How does a binder grip a surface where acidic side chains, which are costly to strip of water, lie among small hydrophobic and polar ones, mostly on loops? That was the problem posed by this site on an organic solvent tolerance-like N-terminal domain-containing protein from a marine sediment metagenome. Our binder was an antibody Fv, numbered here sequentially along VH and VL. Every structure and every effect of a mutation came from prediction rather than measurement.

The target sequence was: MSDLLPVTILDTNASEEGTYAIDDIQFLDSQDPPVAVTPEVGSVTWCLTDKNGTIINSREDVPITSASSMTIVLSGDDLAISGNADKYVTRNGVIIEQYQRHVLVQGLVDTVIGTETLDNTPVTKEFIFYIENIVCL

The starting Fv was: VH: EVQLVESGGGLVKPGGSLKLSCTASGFTFSKYSMSWVRQTPEKRLEWVAFILRNGNLKYYPDTVKGRFTISRDNAENTLYLQMSSLKSEDTAIYYCARLKESPFDYWGLGTTLTVSS VL: DIQMTQSPSSLSASLGGRVTITCKASQDIKDAVAWYQHKPGKGPRLLIHYASTLQPGIPSRFSGSGSGRDYSFSISNLEPEDVATYYCLQYSNLFSFGAGTKLELK

The two are predicted to dock like this:
Amino acid sequence: MSDLLPVTILDTNASEEGTYAIDDIQFLDSQDPPVAVTPEVGSVTWCLTDKNGTIINSREDVPITSASSMTIVLSGDDLAISGNADKYVTRNGVIIEQYQRHVLVQGLVDTVIGTETLDNTPVTKEFIFYIENIVCL
Amino acid sequence: EVQLVESGGGLVKPGGSLKLSCTASGFTFSKYSMSWVRQTPEKRLEWVAFILRNGNLKYYPDTVKGRFTISRDNAENTLYLQMSSLKSEDTAIYYCARLKESPFDYWGLGTTLTVSS
Amino acid sequence: DIQMTQSPSSLSASLGGRVTITCKASQDIKDAVAWYQHKPGKGPRLLIHYASTLQPGIPSRFSGSGSGRDYSFSISNLEPEDVATYYCLQYSNLFSFGAGTKLELK
Repeated sequence: MSDLLPVTILDTNASEEGTYAIDDIQFLDSQDPPVAVTPEVGSVTWCLTDKNGTIINSREDVPITSASSMTIVLSGDDLAISGNADKYVTRNGVIIEQYQRHVLVQGLVDTVIGTETLDNTPVTKEFIFYIENIVCL
Repeated sequence: EVQLVESGGGLVKPGGSLKLSCTASGFTFSKYSMSWVRQTPEKRLEWVAFILRNGNLKYYPDTVKGRFTISRDNAENTLYLQMSSLKSEDTAIYYCARLKESPFDYWGLGTTLTVSS
Repeated sequence: DIQMTQSPSSLSASLGGRVTITCKASQDIKDAVAWYQHKPGKGPRLLIHYASTLQPGIPSRFSGSGSGRDYSFSISNLEPEDVATYYCLQYSNLFSFGAGTKLELK
């Protein structure tokens, strides 16, 4: 039985002026060891939100047509910040604003239980990361 | 036996509208995503529209976005393509094709659209 | 947009021979490539998907290979019924076809 409801939290940081890649996105079954499953052609989408679920840069239902291992690249206005920071961290005496972002990836797969295939199984993965802004004090 | 039968092609003037249909049989239509693909007079194949099996996701290339709408009626085993603001470059043979694990694994015989003054 | 550059545009070969057609993608498509055969008056026929997986009922003399951006399709032991136009398709990011290769027998 494969079970594909994981949340992946990325402890990584992006900058507003660069690019940010989420690599090696896979849906895994529940076998031991887990095996990558390939979604139905055209069924995979992703969205980009802030921590409150508000869509960033119109990234809602952005398609990934097919691959067993996927990459999402964020750039430009995907990485823009506005409003109040979600939290502050101090690093080497410098105050850093953090803006929380979520990438949710969804798709459809067939899953296998023993010798049977379950058709039309929804799968999701969630990635959480922060965009950092250094505060000059 | 899997069958996909397109219909509704014809001669249309630039700026006009036309709706294509594709009737499916020999398989459970509601379990397959569907697409329209066209062959131009130059013999190039161009993808035109995609619709997920439940109808909730639709994709288009920029060349037709805003002018074409794909839809499906799973109860009637029928796929549609509503075309508007037609241009001479839309002249082609239009095929419907199905998808699941592989892209476009069965195609119909096509229906011809000619856009001409 | 991912562009697929297919070559050659046409080729001619003898019965029993072997031909190879290539497609190069403008970016890595992670094996999401399919190969189609198209004869006049019929819809295209899927031969191979995911770079190398042969569709059920397709003779093993058809084969596909490649990775990254570079993919190849071969027909061995050419038969008269292989006269057709062949297309590659990328389906990694939406869908785009190569320009096609017309195969003729000498």

Residues labelled VH or VL belong to the binder, and each mutant was compared with its parent, the best design up to that point.

We began with VH S33P, and with it the binder was predicted to underperform the parent. Serine had only grazed target V41, whereas proline packed against target E40. VH L52 and R53 gained contacts nearby, but VH K100 lost its salt bridge to E40 and VH L57 left target T45, which may have outweighed the gains.

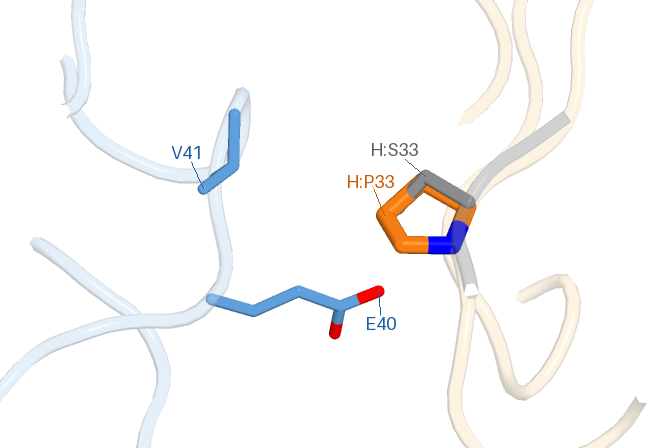
VH S33P near target E40 and V41, with the old binder laid onto the new pose, the old side chain gray, the new one orange and target residues blue. The close-ups each come from a single predicted structure, whose polar contacts are dashed; the description keeps to bonds found in a majority of the models.

Under VH Y59I, modelled binding was worse. This CDR-H2 tyrosine had packed on target P63 and hydrogen-bonded to the backbone of target G42. Isoleucine kept only the packing, and was perhaps a poor substitute for a broad, flat ring.

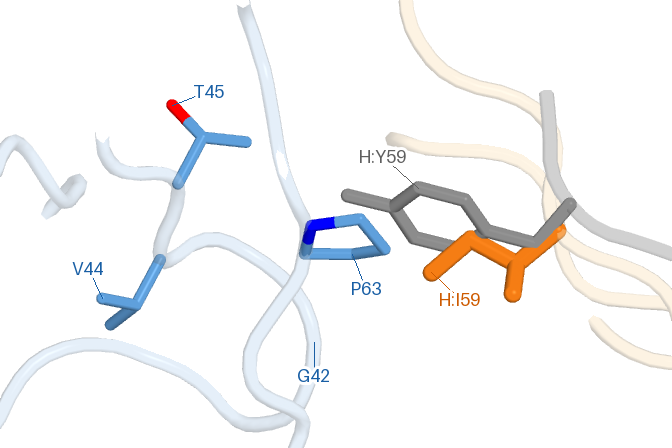
VH Y59I with target G42, V44, T45 and P63.

For VH L52I, predicted affinity was diminished. Both isomers packed against target S43 and L108, so the local contacts did not explain the loss. Farther away, VL Y91 let go of target S66 while VL S92 engaged target T65, hinting that moving the branch had shifted the fit.

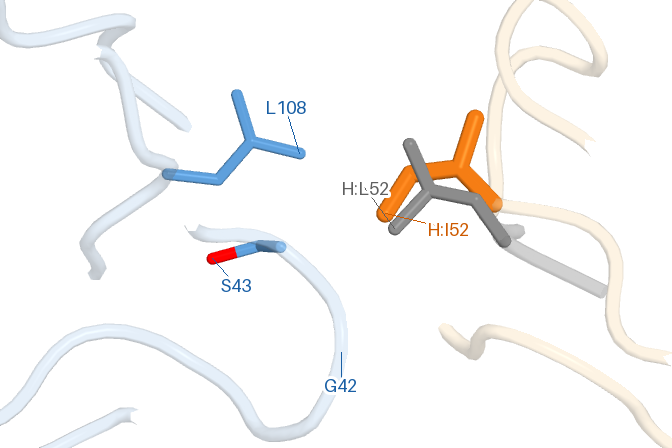
VH L52I with target G42, S43 and L108.

With VL S92Q, the binder was expected to trail the parent. This CDR-L3 serine had skimmed target I64, T65 and S66, and the glutamine mutant formed backbone hydrogen bonds with T65. However, VL Y91 lost S66 and VL F95 lost T65, so the longer side chain may have unsettled its neighbours.

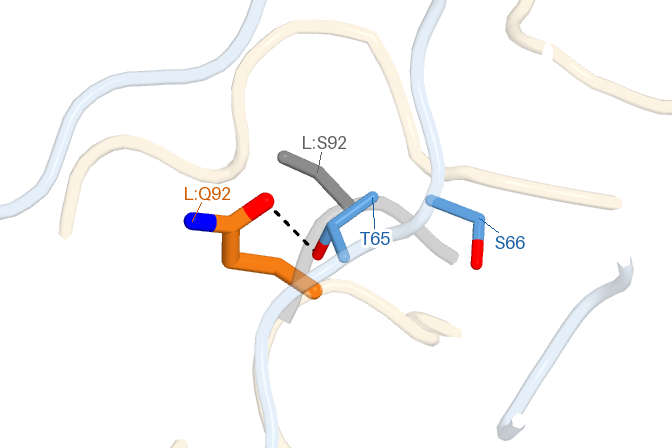
VL S92Q with target T65 and S66.

Under VL Y91V, computed binding was weaker. Tyrosine had packed on target V41 and S66, with a backbone hydrogen bond to the latter. Valine, probably too short to fill that space, merely brushed target T65, and VL L94 and F95 lost their contacts with that threonine.

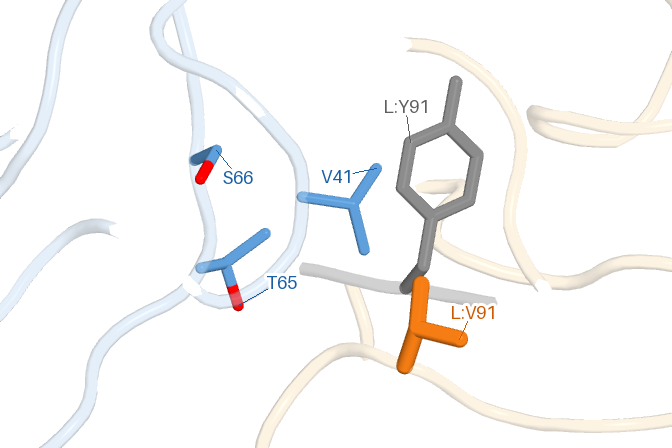
VL Y91V with target V41, T65 and S66.

For VH L52S, predicted affinity fell sharply, and the mutant could not be placed reliably on the target. A small polar serine presumably could not supply the hydrophobic surface that leucine had laid against target S43 and L108.

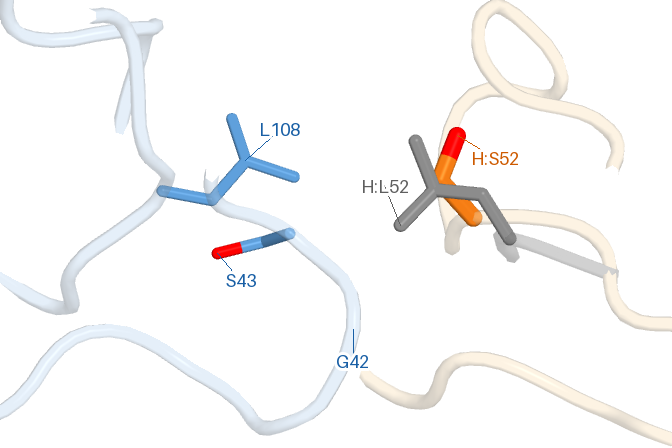
VH L52S with target G42, S43 and L108.

Carrying VL F95R, the binder was predicted to fall far short of the parent. Phenylalanine had rested on target V41 and T65, while the mutant had no trustworthy binding geometry. A charged guanidinium likely suited that valine poorly, despite the acids elsewhere in the site.

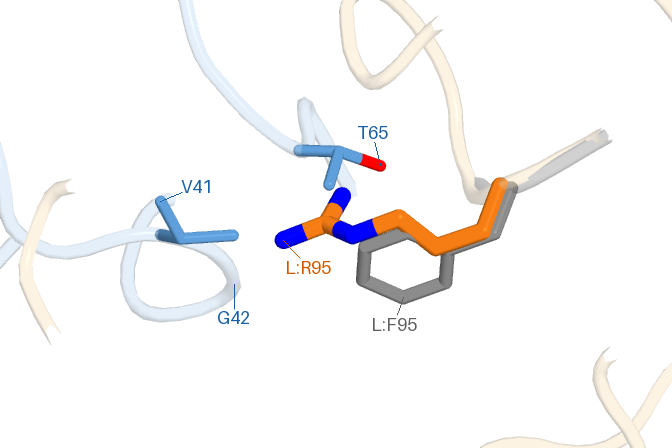
VL F95R laid onto the parent's pose, with target V41, G42 and T65.

Under VH R53V, modelled binding was better, and this mutant became the parent. Arginine had formed salt bridges with target E40 and D119 and packed on target N120. Valine kept just the packing, and VH K100 gained a hydrogen bond to N120. Those salt bridges may never have repaid the cost of desolvating and ordering a long, flexible side chain.

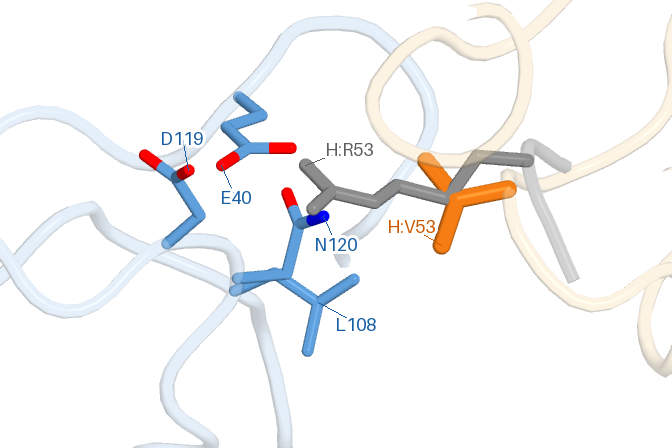
VH R53V with target E40, L108, D119 and N120.

For VL N93P, predicted affinity improved, and we carried the mutation forward. Asparagine had hardly reached target T65, but proline packed against target P63 and I64, plausibly adding hydrophobic contact while stiffening CDR-L3. VL S92 now hydrogen-bonded to T65, and VH K100 traded its bond to target N120 for a salt bridge with target D119. VL Y91 released target S66, so that contact was apparently expendable.

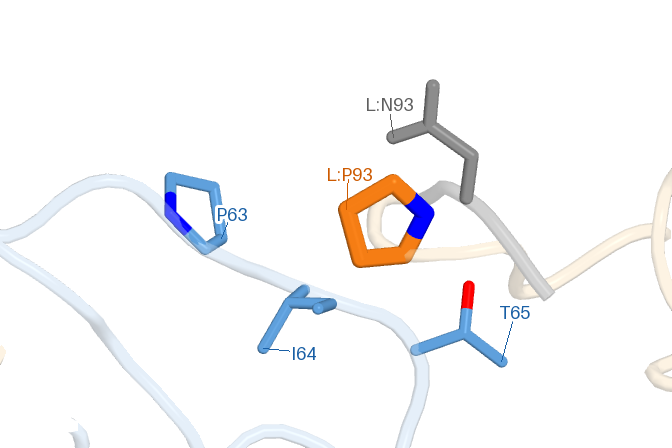
VL N93P with target P63, I64 and T65.

With VH K31R, the binder was expected to track the parent closely, and lysine stayed. Either residue formed a salt bridge with target D119 from CDR-H1. Arginine gave up packing on D119 and added a backbone hydrogen bond with target N120, seemingly an even exchange.

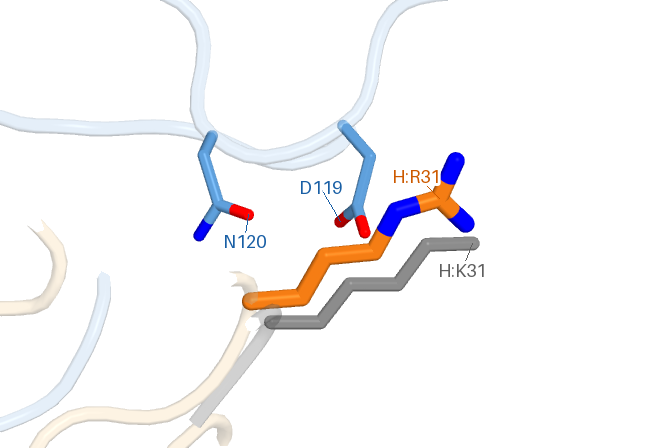
VH K31R with target D119 and N120.

Under VH K100G, computed binding was much worse, and the pose became uncertain. This CDR-H3 lysine had bridged to target E40, D110 and D119, packed along E40, and made a backbone hydrogen bond with target V41. Glycine removed the countercharge for that acidic cluster and may also have loosened the loop.

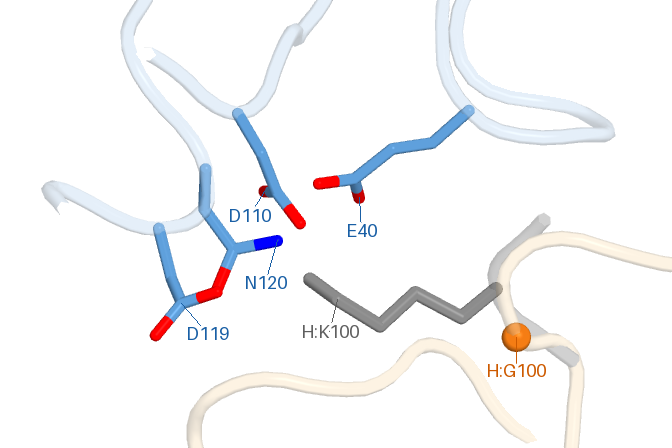
VH K100G laid onto the parent's pose, with target E40, D110, D119 and N120.

For VH F50L, predicted affinity dropped steeply. The phenyl ring had lain against target G42, where the absence of a side chain lets a flat group approach the backbone. Leucine found no lasting contact. VH L52 also lost target L108 and VH L57 lost target T45, suggesting that the ring helped seat CDR-H2.

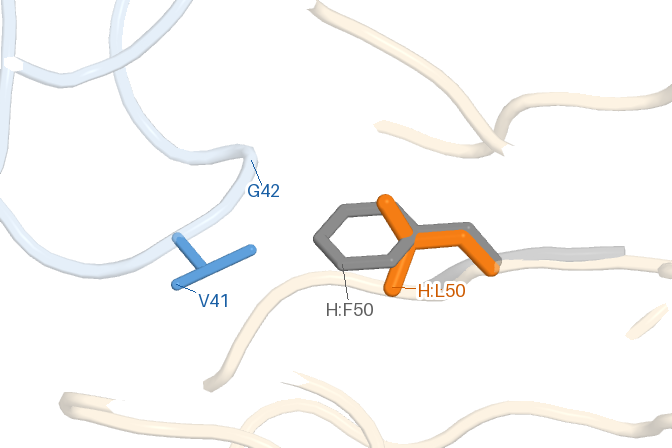
VH F50L with target V41 and G42.

With VH Y59F, the binder was predicted to outbind the parent, and replaced it. By then the tyrosine's hydrogen bond went to the backbone of target D61. Phenylalanine gave that up, kept target P63 and added packing on target T45. Together with the isoleucine mutant, made on an earlier parent, this suggested that the ring was the useful part and the hydroxyl dispensable.

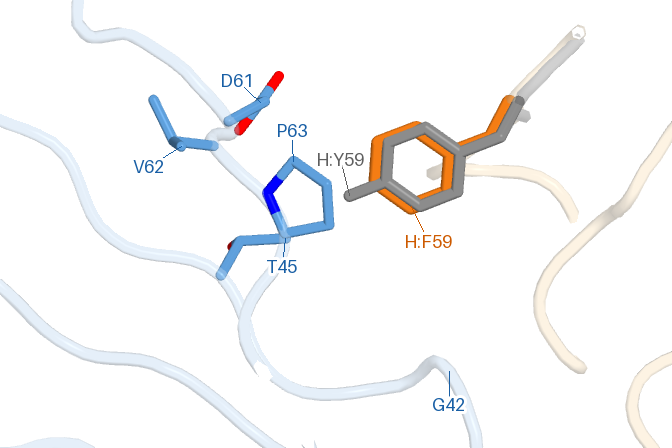
VH Y59F with target G42, T45, D61, V62 and P63.

Under VH P103A, modelled binding was far weaker, with no dependable placement on the target. Proline had packed on target V41 from CDR-H3. Alanine offered less surface and more backbone freedom, and either could have mattered.

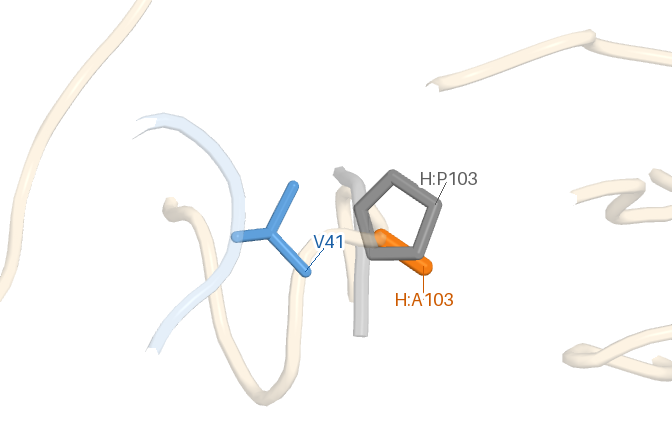
VH P103A laid onto the parent's pose, with target V41.

For VH L52V, predicted affinity was greatly diminished, and the binding mode was left in doubt. Valine was hydrophobic but shorter than the leucine that had spanned target S43 and L108. With serine and isoleucine also faring worse, the position seemed to need both leucine's reach and its shape.

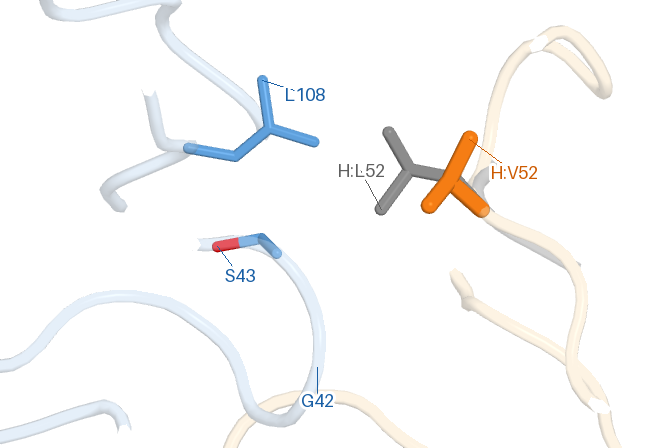
VH L52V laid onto the parent's pose, with target G42, S43 and L108.

Carrying VH S30G, the binder was expected to match the parent roughly, so serine remained. Both residues lay at the fringe of the site, scarcely meeting target N120. VH L99 picked up packing on target V41, without evident benefit.

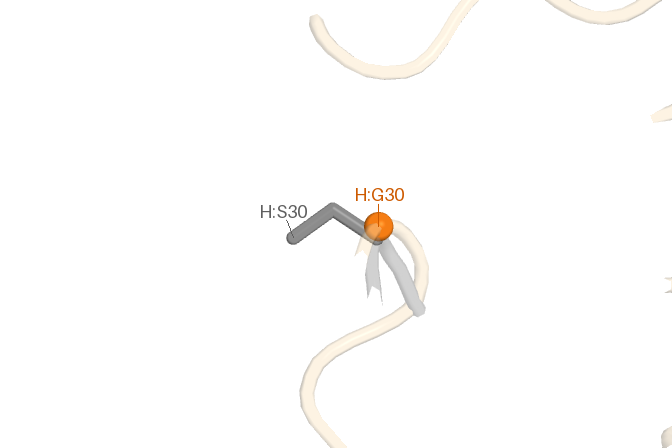
VH S30G, with no target residue close enough to be drawn.

Under VH P103M, computed binding was much poorer, and no convincing complex emerged. Methionine had ample hydrophobic surface to offer target V41, yet did not replace proline. Since both a smaller and a larger residue fared badly, proline's compact ring or its restraint of the backbone was probably what counted.

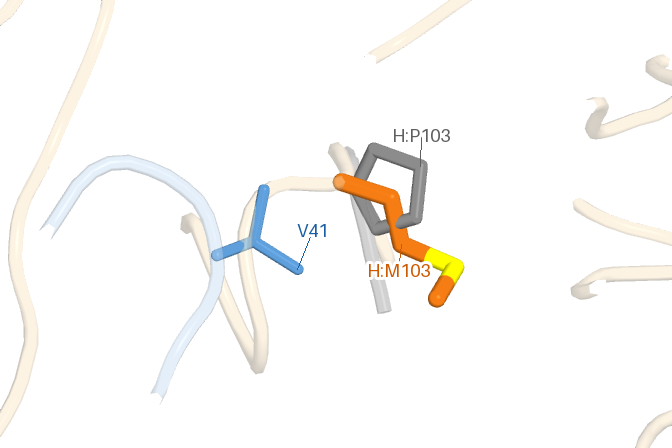
VH P103M laid onto the parent's pose, with target V41.

The best design therefore combined VH R53V, VL N93P and VH Y59F. It was predicted to bind far better than the starting Fv, with a confidently modelled interface.

Its sequence was: VH: EVQLVESGGGLVKPGGSLKLSCTASGFTFSKYSMSWVRQTPEKRLEWVAFILVNGNLKFYPDTVKGRFTISRDNAENTLYLQMSSLKSEDTAIYYCARLKESPFDYWGLGTTLTVSS VL: DIQMTQSPSSLSASLGGRVTITCKASQDIKDAVAWYQHKPGKGPRLLIHYASTLQPGIPSRFSGSGSGRDYSFSISNLEPEDVATYYCLQYSPLFSFGAGTKLELK

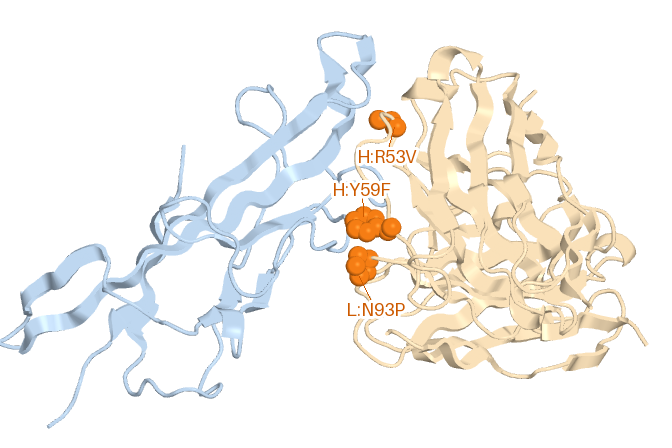
The whole final complex, with the target pale blue, the binder pale orange and side chains that differ from the start as orange spheres.

So what did this target want? The predictions favored close-fitting nonpolar side chains: VH P103, VL Y91 and VL F95 around target V41, an aromatic VH F50 over target G42, and leucine at VH 52 against target S43 and L108. They also favored phenylalanine at VH 59 on target T45 and P63, proline at VL 93 on target P63 and I64, and a small serine at VL 92 beside target T65.

Positive charge was favored selectively. Lysine at VH 100 served target E40, D110 and D119, and lysine or arginine suited VH 31, while valine was preferred to arginine at VH 53. The predictions argued against shrinking or reshaping the side chains that carried the packing, putting charge against target V41, placing proline at VH 33, and assuming that an extra hydrogen bond or salt bridge must make a better binder.